The target is the ribonuclease VapC from Acidobacteriota.

Target sequence: MILPDVNILLYAHDENSEFHAVASAWLKSVLSTEQVFFSWHTITGFLRIITNHRVSANPLTIVQAVEIVESWLEPDNSHLISLEKKNWPLFSAMLTDGQASGNLVMDAHLAAMAASSGAILASTDRDFLRFSGIKVINPIKDVN

Starting nanobody, numbered sequentially along the chain: EVQLVESGGGLVQAGGSLRLSCVASGIDLSEHVMAWYRQPPGNERDWVATIFETWTVYADSVKGRFTVSRDNAKNTLYLQMNSLEPEDTATYYCWDFDNDIWGQGTLVTVSS

Backbone model:
Amino acid sequence: MILPDVNILLYAHDENSEFHAVASAWLKSVLSTEQVFFSWHTITGFLRIITNHRVSANPLTIVQAVEIVESWLEPDNSHLISLEKKNWPLFSAMLTDGQASGNLVMDAHLAAMAASSGAILASTDRDFLRFSGIKVINPIKDVN
Amino acid sequence: EVQLVESGGGLVQAGGSLRLSCVASGIDLSEHVMAWYRQPPGNERDWVATIFETWTVYADSVKGRFTVSRDNAKNTLYLQMNSLEPEDTATYYCWDFDNDIWGQGTLVTVSS
């Protein structure tokens, strides 16, 4: 069970990025072989960055970006998840134990989603190492 | 309130290197989408590179020569420029996508 972070998804779909080939191959493999989890945070983060003309030379159109997200969500082994009220103790523990204030609150949210679903968090961001009770992999560096 | 201040520009010979810095105040850069732009003399601003967390992307004209990075402890964005060419002569700006804020720029002149 895998929960991809925004940065992996950006690499996988930005042909101009340094790690595009590795991330694209990894995501394709994961979508065909694993239970894959997406959050609304991850989807909206992807959409706002990949479509922005001031962020790169060749942004996707919103239509292209929507089609990509649809391709992630169409398989039966793909799941769109969110935290519910009953998960507040888990999330609050991630925030306090991880000292996740300010900009790190969104990382704690994703960590709590990984913990509640039992998924491995896939990210290039080392900030996730501050959270206990989750497993984190870096598909770009962990490939070799 | 929010300010971005570039530094490190100057005169350098072709083939040389420079490192630009962009120091932020009033915000924490670590979760922001940040970019470098450059404005050659008499031209419009051109996109150079973007960073979000560890995700980076570069304009074709600078790939392999320029590296964008960030030091969260210093709240500073960097642009390492290697193998500089006269065509790299420009005023370089850092840009915060999330706040739509620009720095004042730092001039880089590459002599042949």
């Amino acid at each position: 069970m895998i929960l991809p972070d925004v940065n992996i998804l950006l690499y996988a779909h930005d042909e101009n990025s340094e790690f595009h080939a590795v991330a694209s191959a990894w995501l394709k493999s994961v979508l065909s072989t694993e239970q894959v989890f997406f959050s609304w945070h991850t989807i909206t983060g992807f959409l706002r960055i990949i479509t922005n003309h001031r962020v790169s030379a060749n942004p996707l159109t919103i239509v292209q970006a929507v089609e990509i997200v649809e391709s992630w969500l169409e398989p039966d082994n793909s799941h769109l998840i969110s935290l519910e009220k009953k998960n507040w103790p888990l999330f609050s523990a991630m925030l306090t134990d991880g000292q996740a204030s300010g900009n790190l609150v969104m990382d704690a949210h994703l960590a709590a989603m990984a913990a509640s679903s039992g998924a491995i968090l896939a990210s290039t961001d080392r900030d996730f190492l501050r959270f206990s009770g989750i497993k984190v992999i870096n598909p770009i560096k962990d490939v070799n | 309130e929010v300010q971005l201040v570039e530094s490190g520009g100057g005169l350098v010979q072709a083939g040389g290197s420079l490192r630009l810095s962009c120091v932020a105040s009033g915000i924490d850069l670590s979760e922001h989408v940040m970019a470098w732009y450059r404005q050659p003399p008499g031209n419009e601003r051109d996109w150079v590179a973007t960073i979000f967390e560890t995700w980076t992307v570069y304009a074709d004209s600078v790939k392999g020569r320029f590296t964008v990075s960030r030091d969260n402890a210093k709240n500073t964005l960097y642009l390492q420029m290697n193998s500089l060419e006269p065509e790299d002569t420009a005023t370089y700006y850092c840009w915060d996508f999330d706040n739509d804020i620009w720095g004042q720029g730092t001039l880089v002149t590459v002599s042949s």

All structures and shifts in binding described here were computed, not measured.

## Step 1: CDR1 and CDR3

The binder changes E31→K/F97→L were predicted to boost binding and gave the new running best. E31 had sat near the target's acidic D107, D125 and D127, and lysine replaced that like-charge pairing with salt bridges. F97 had rested against target N52 and V55, which the smaller leucine only grazed. Charge reversal was the likelier benefit, though it was not tested alone.

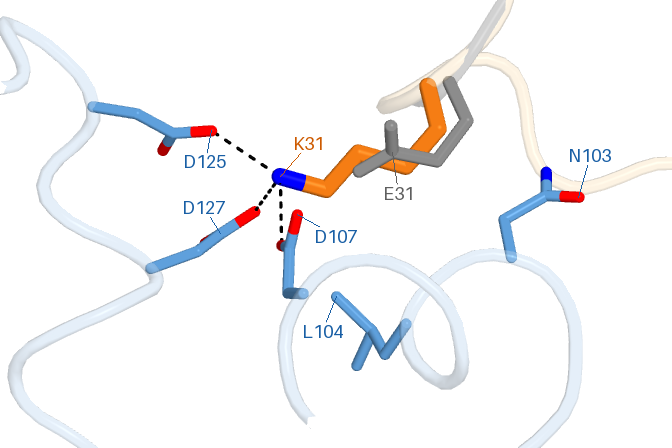
E31→K near target D107, D125 and D127, with the old side chain gray, the new one orange and target residues blue. Dashes in these pictures mark polar contacts in a single prediction; some don't hold up in repeat predictions, and the text doesn't count them.

## Step 2: CDR1 and CDR3

With K31→Q/L97→K, computed binding went down sharply, and the pair was dropped. The binder could not be placed reliably. Neutral glutamine could not maintain K31's salt bridges, and lysine at 97 would have brought positive charge near target R48. Either may have hurt.

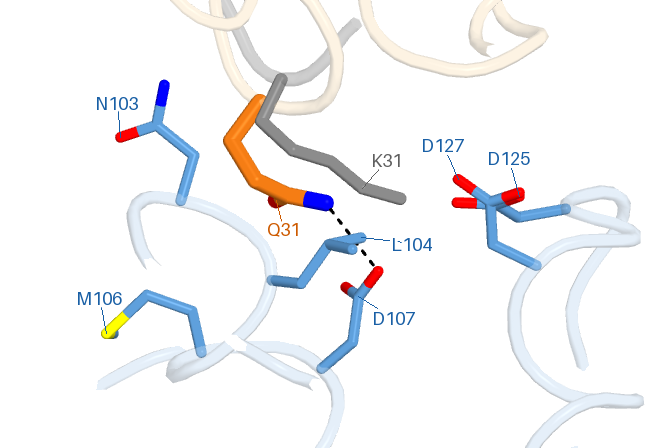
K31→Q beside target N103, D107, D125 and D127.

## Step 3: CDR2

F52→L/V57→L was computed to be unfavorable and was not kept. The binder's F52 ring had nestled against the target's hydrophobic V6, L10 and I49, whereas leucine only brushed them. Position 57 touched target S56 both before and after, so looser packing at 52 was the more plausible cause.

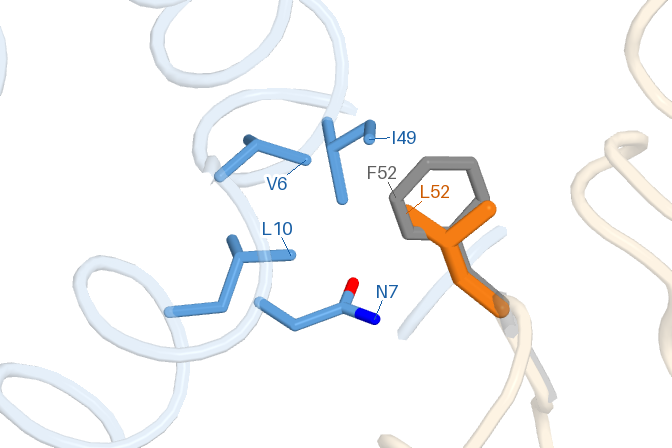
F52→L with target V6, N7, L10 and I49.

## Step 4: CDR2

The T50→L/E53→H variant was expected to be a much weaker binder and was discarded. Its placement was uncertain. Leucine lacked the hydroxyl with which T50 had hydrogen-bonded to the backbone of target V55. Histidine removed an acid from beside target D5, D107 and D125, but may also have disturbed E53's hydrogen bond to target N7.

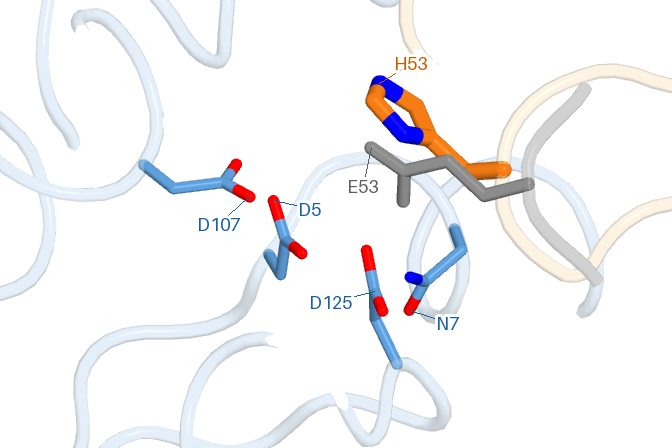
E53→H laid onto the earlier design's pose, near target D5, N7, D107 and D125.

## Step 5: CDR2

V57→T was predicted to boost binding and joined the running best. Threonine, similar to valine in shape, kept the contact with target S56 and added a hydrogen bond to target D14. That bond probably explained the gain, although neighboring contacts shifted too: binder W55 settled against target D14 and lost touch with target V55.

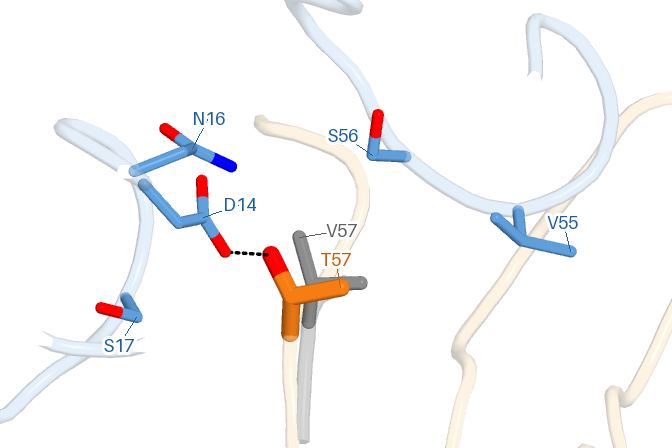
V57→T with target D14, N16 and S56.

## Step 6: CDR2

Computed binding went down with W55→Y/T57→D, leaving the running best unchanged. Tyrosine preserved W55's hydrogen bond to target D14 and its contacts with target L10 and Y11, but no longer reached I49. Aspartate at 57 exchanged a hydrogen bond to D14 for a like-charge encounter with it. Both the smaller ring and the repulsion could have contributed.

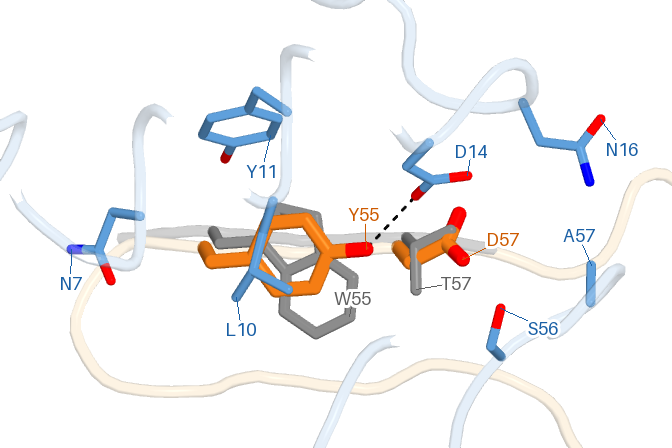
W55→Y/T57→D near target L10, Y11, D14 and S56.

## Step 7: CDR1 and CDR3

S30→T/D98→E was computed to be favorable, and both changes were carried forward. S30 had been only lightly in touch with target N103. T30 hydrogen-bonded to it through the binder backbone and leaned on target L104. The longer E98 retained the salt bridge to target R48. The visible gains were at 30, but the two contributions were not separated.

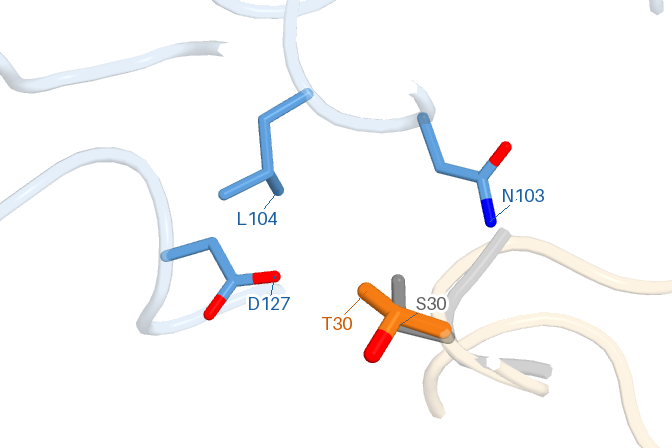
S30→T beside target N103, L104 and D127.

## Step 8: CDR2

E53→R left predicted binding about level and was not adopted. Arginine formed salt bridges with target D107 and D125, where glutamate had faced like charges. It gave up the hydrogen bond to target N7, while binder T54 picked one up. The contacts did not explain why better charge matching brought no gain.

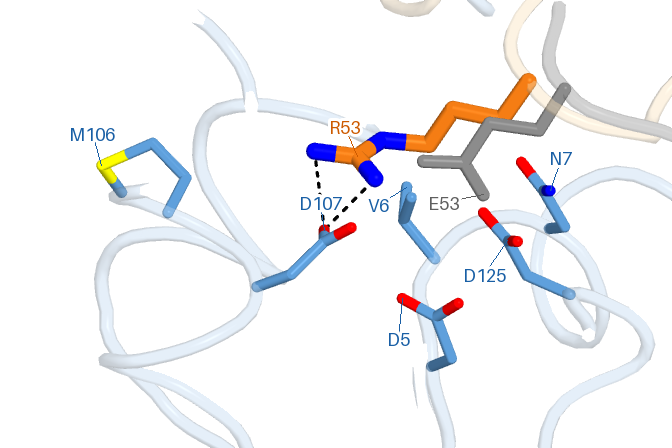
E53→R among target D5, N7, D107 and D125.

## Step 9: CDR2

W55→V/T56→N was predicted to diminish binding greatly, so the running best stood. No dependable binding arrangement emerged. W55 had spanned target N7, L10, Y11, D14 and I49, a surface valine was too small to cover. T56 had bonded to target Y11 through its backbone, which asparagine could in principle also do, making tryptophan's loss the likelier problem.

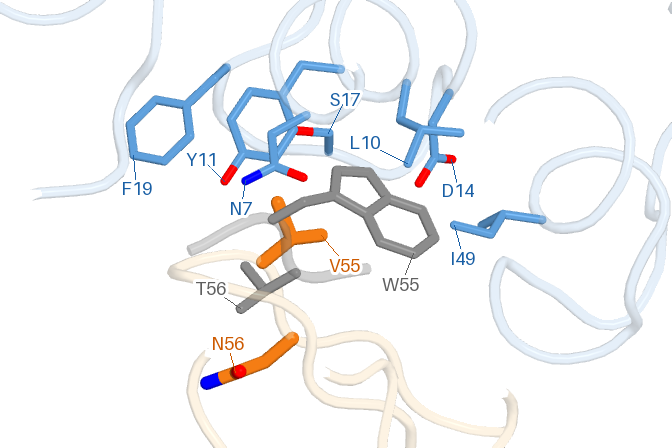
W55→V/T56→N near target L10, Y11, D14 and I49.

## Step 10: CDR2

F52→A was computed to be strongly unfavorable and was rejected. The model could not settle on a position for the binder. Alanine removed the ring that had covered target V6, L10 and I49. As a lone change, it supported the inference from step 3 that this patch needed hydrophobic bulk.

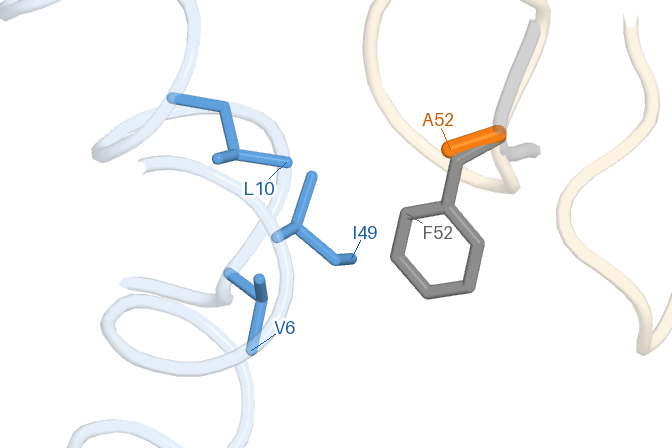
F52→A laid onto the earlier design's pose, with target V6, L10 and I49.

## Step 11: CDR2

W55→E/T57→Y was expected to give a far weaker binder and was set aside. The complex was again poorly defined. Glutamate would have put an acid beside target D14 and stripped the aromatic cover from target L10, Y11 and I49. Bulky tyrosine may also have been unable to reproduce T57's hydrogen bond to D14.

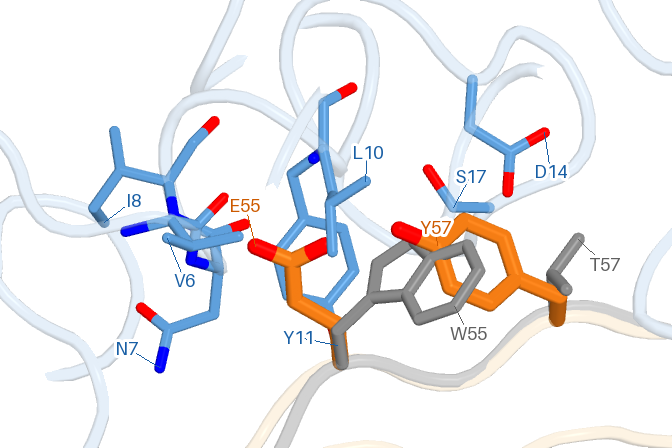
W55→E/T57→Y laid onto the earlier design's pose, near target L10, Y11 and D14.

## Step 12: CDR1 and CDR2

V33→T/T54→N was predicted to diminish binding, and neither change was retained. V33 had lain against target I49 and V55, while the more polar threonine barely reached them. N54 kept the hydrogen bonds to target Y11 and the target T124 backbone, but lost the one to T124's side chain. The cost could have come from either position.

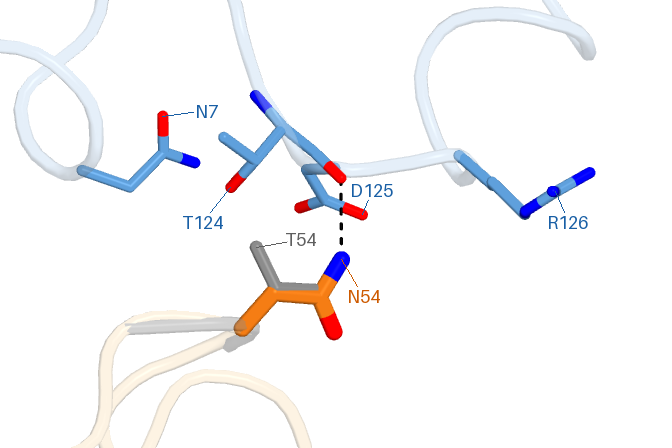
T54→N with target N7, T124 and D125.

## Step 13: CDR1 and CDR2

With V33→G/E53→R, computed binding went up, and this variant became the running best. Glycine gave up valine's contacts with target I49 and V55. R53 formed a salt bridge with target D107, and binder T54 gained a hydrogen bond to target N7 and contact with D125.

Since E53→R alone had been neutral on the same background, glycine appeared to make the difference, by itself or together with arginine. Extra room or flexibility may have helped the loops settle, though the contacts did not establish this.

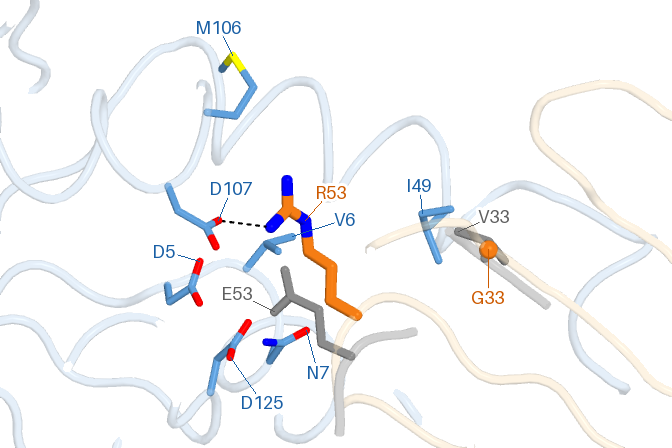
V33→G/E53→R with target N7, I49, D107 and D125.

## Step 14: CDR2 and CDR3

T50→L/E98→D was computed to be highly unfavorable and was dropped. L50 still touched target V55 but lost the hydrogen bond to its backbone. D98 kept the salt bridge to target R48, as it had in earlier designs. This, along with step 4, cast suspicion on leucine at 50, although it was never tried alone.

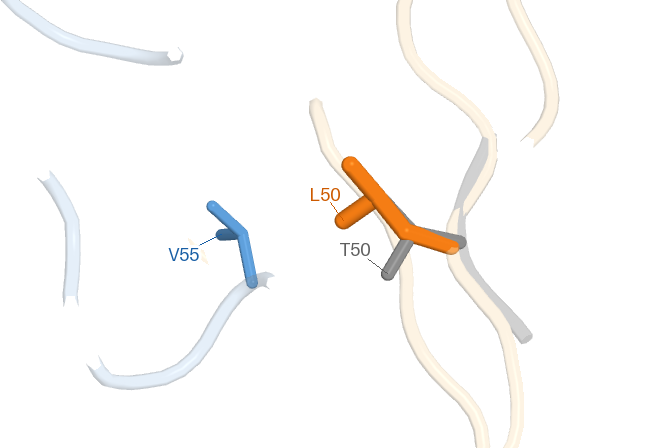
T50→L beside target V55.

## Step 15: CDR3

L97→V sent computed binding steeply down and was not kept. Leucine had rested on target V55, whereas the shorter valine met target R54 and formed a backbone hydrogen bond with it. Lost reach or altered loop geometry may have mattered, but the contacts did not account for so large a fall.

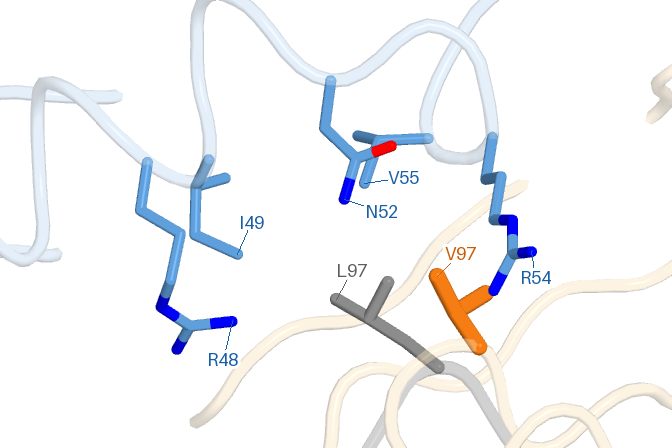
L97→V near target R48, I49, R54 and V55.

## The resulting design

The best design overall came from step 13 and carried S30→T/E31→K/V33→G/E53→R/V57→T/F97→L/D98→E. It was expected to be a much stronger binder than the starting nanobody, with a confidently modelled interface.

Final sequence: EVQLVESGGGLVQAGGSLRLSCVASGIDLTKHGMAWYRQPPGNERDWVATIFRTWTTYADSVKGRFTVSRDNAKNTLYLQMNSLEPEDTATYYCWDLENDIWGQGTLVTVSS

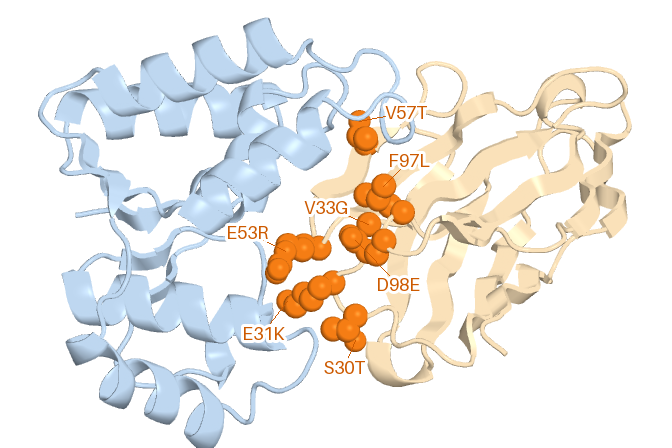
The final complex, with the target pale blue, the binder pale orange and side chains differing from the start as orange spheres.

## What the predictions favored

The predictions favored large aromatics at binder positions 52 and 55: phenylalanine over target V6, L10 and I49, and tryptophan across target L10, Y11, D14 and I49. Around them, threonines at binder 50, 54 and 57 supplied hydrogen bonds to the target's V55 backbone, T124 and D14, respectively. The binder framework contributed too, with W47 lying along target V55 to A57.

Complementary charge was also favored. Binder K31 faced the acidic cluster of target D107, D125 and D127, while binder E98 and D100 met target R48 and R54. Binder R53 accompanied a predicted gain only when paired with G33, and leucine at 97 was preferred to valine.

The predictions argued against shrinking either aromatic, losing the positive charge at 31, putting leucine at 50 or placing an acid near target D14. Apart from the result at 52, these warnings rested on paired changes and were less certain.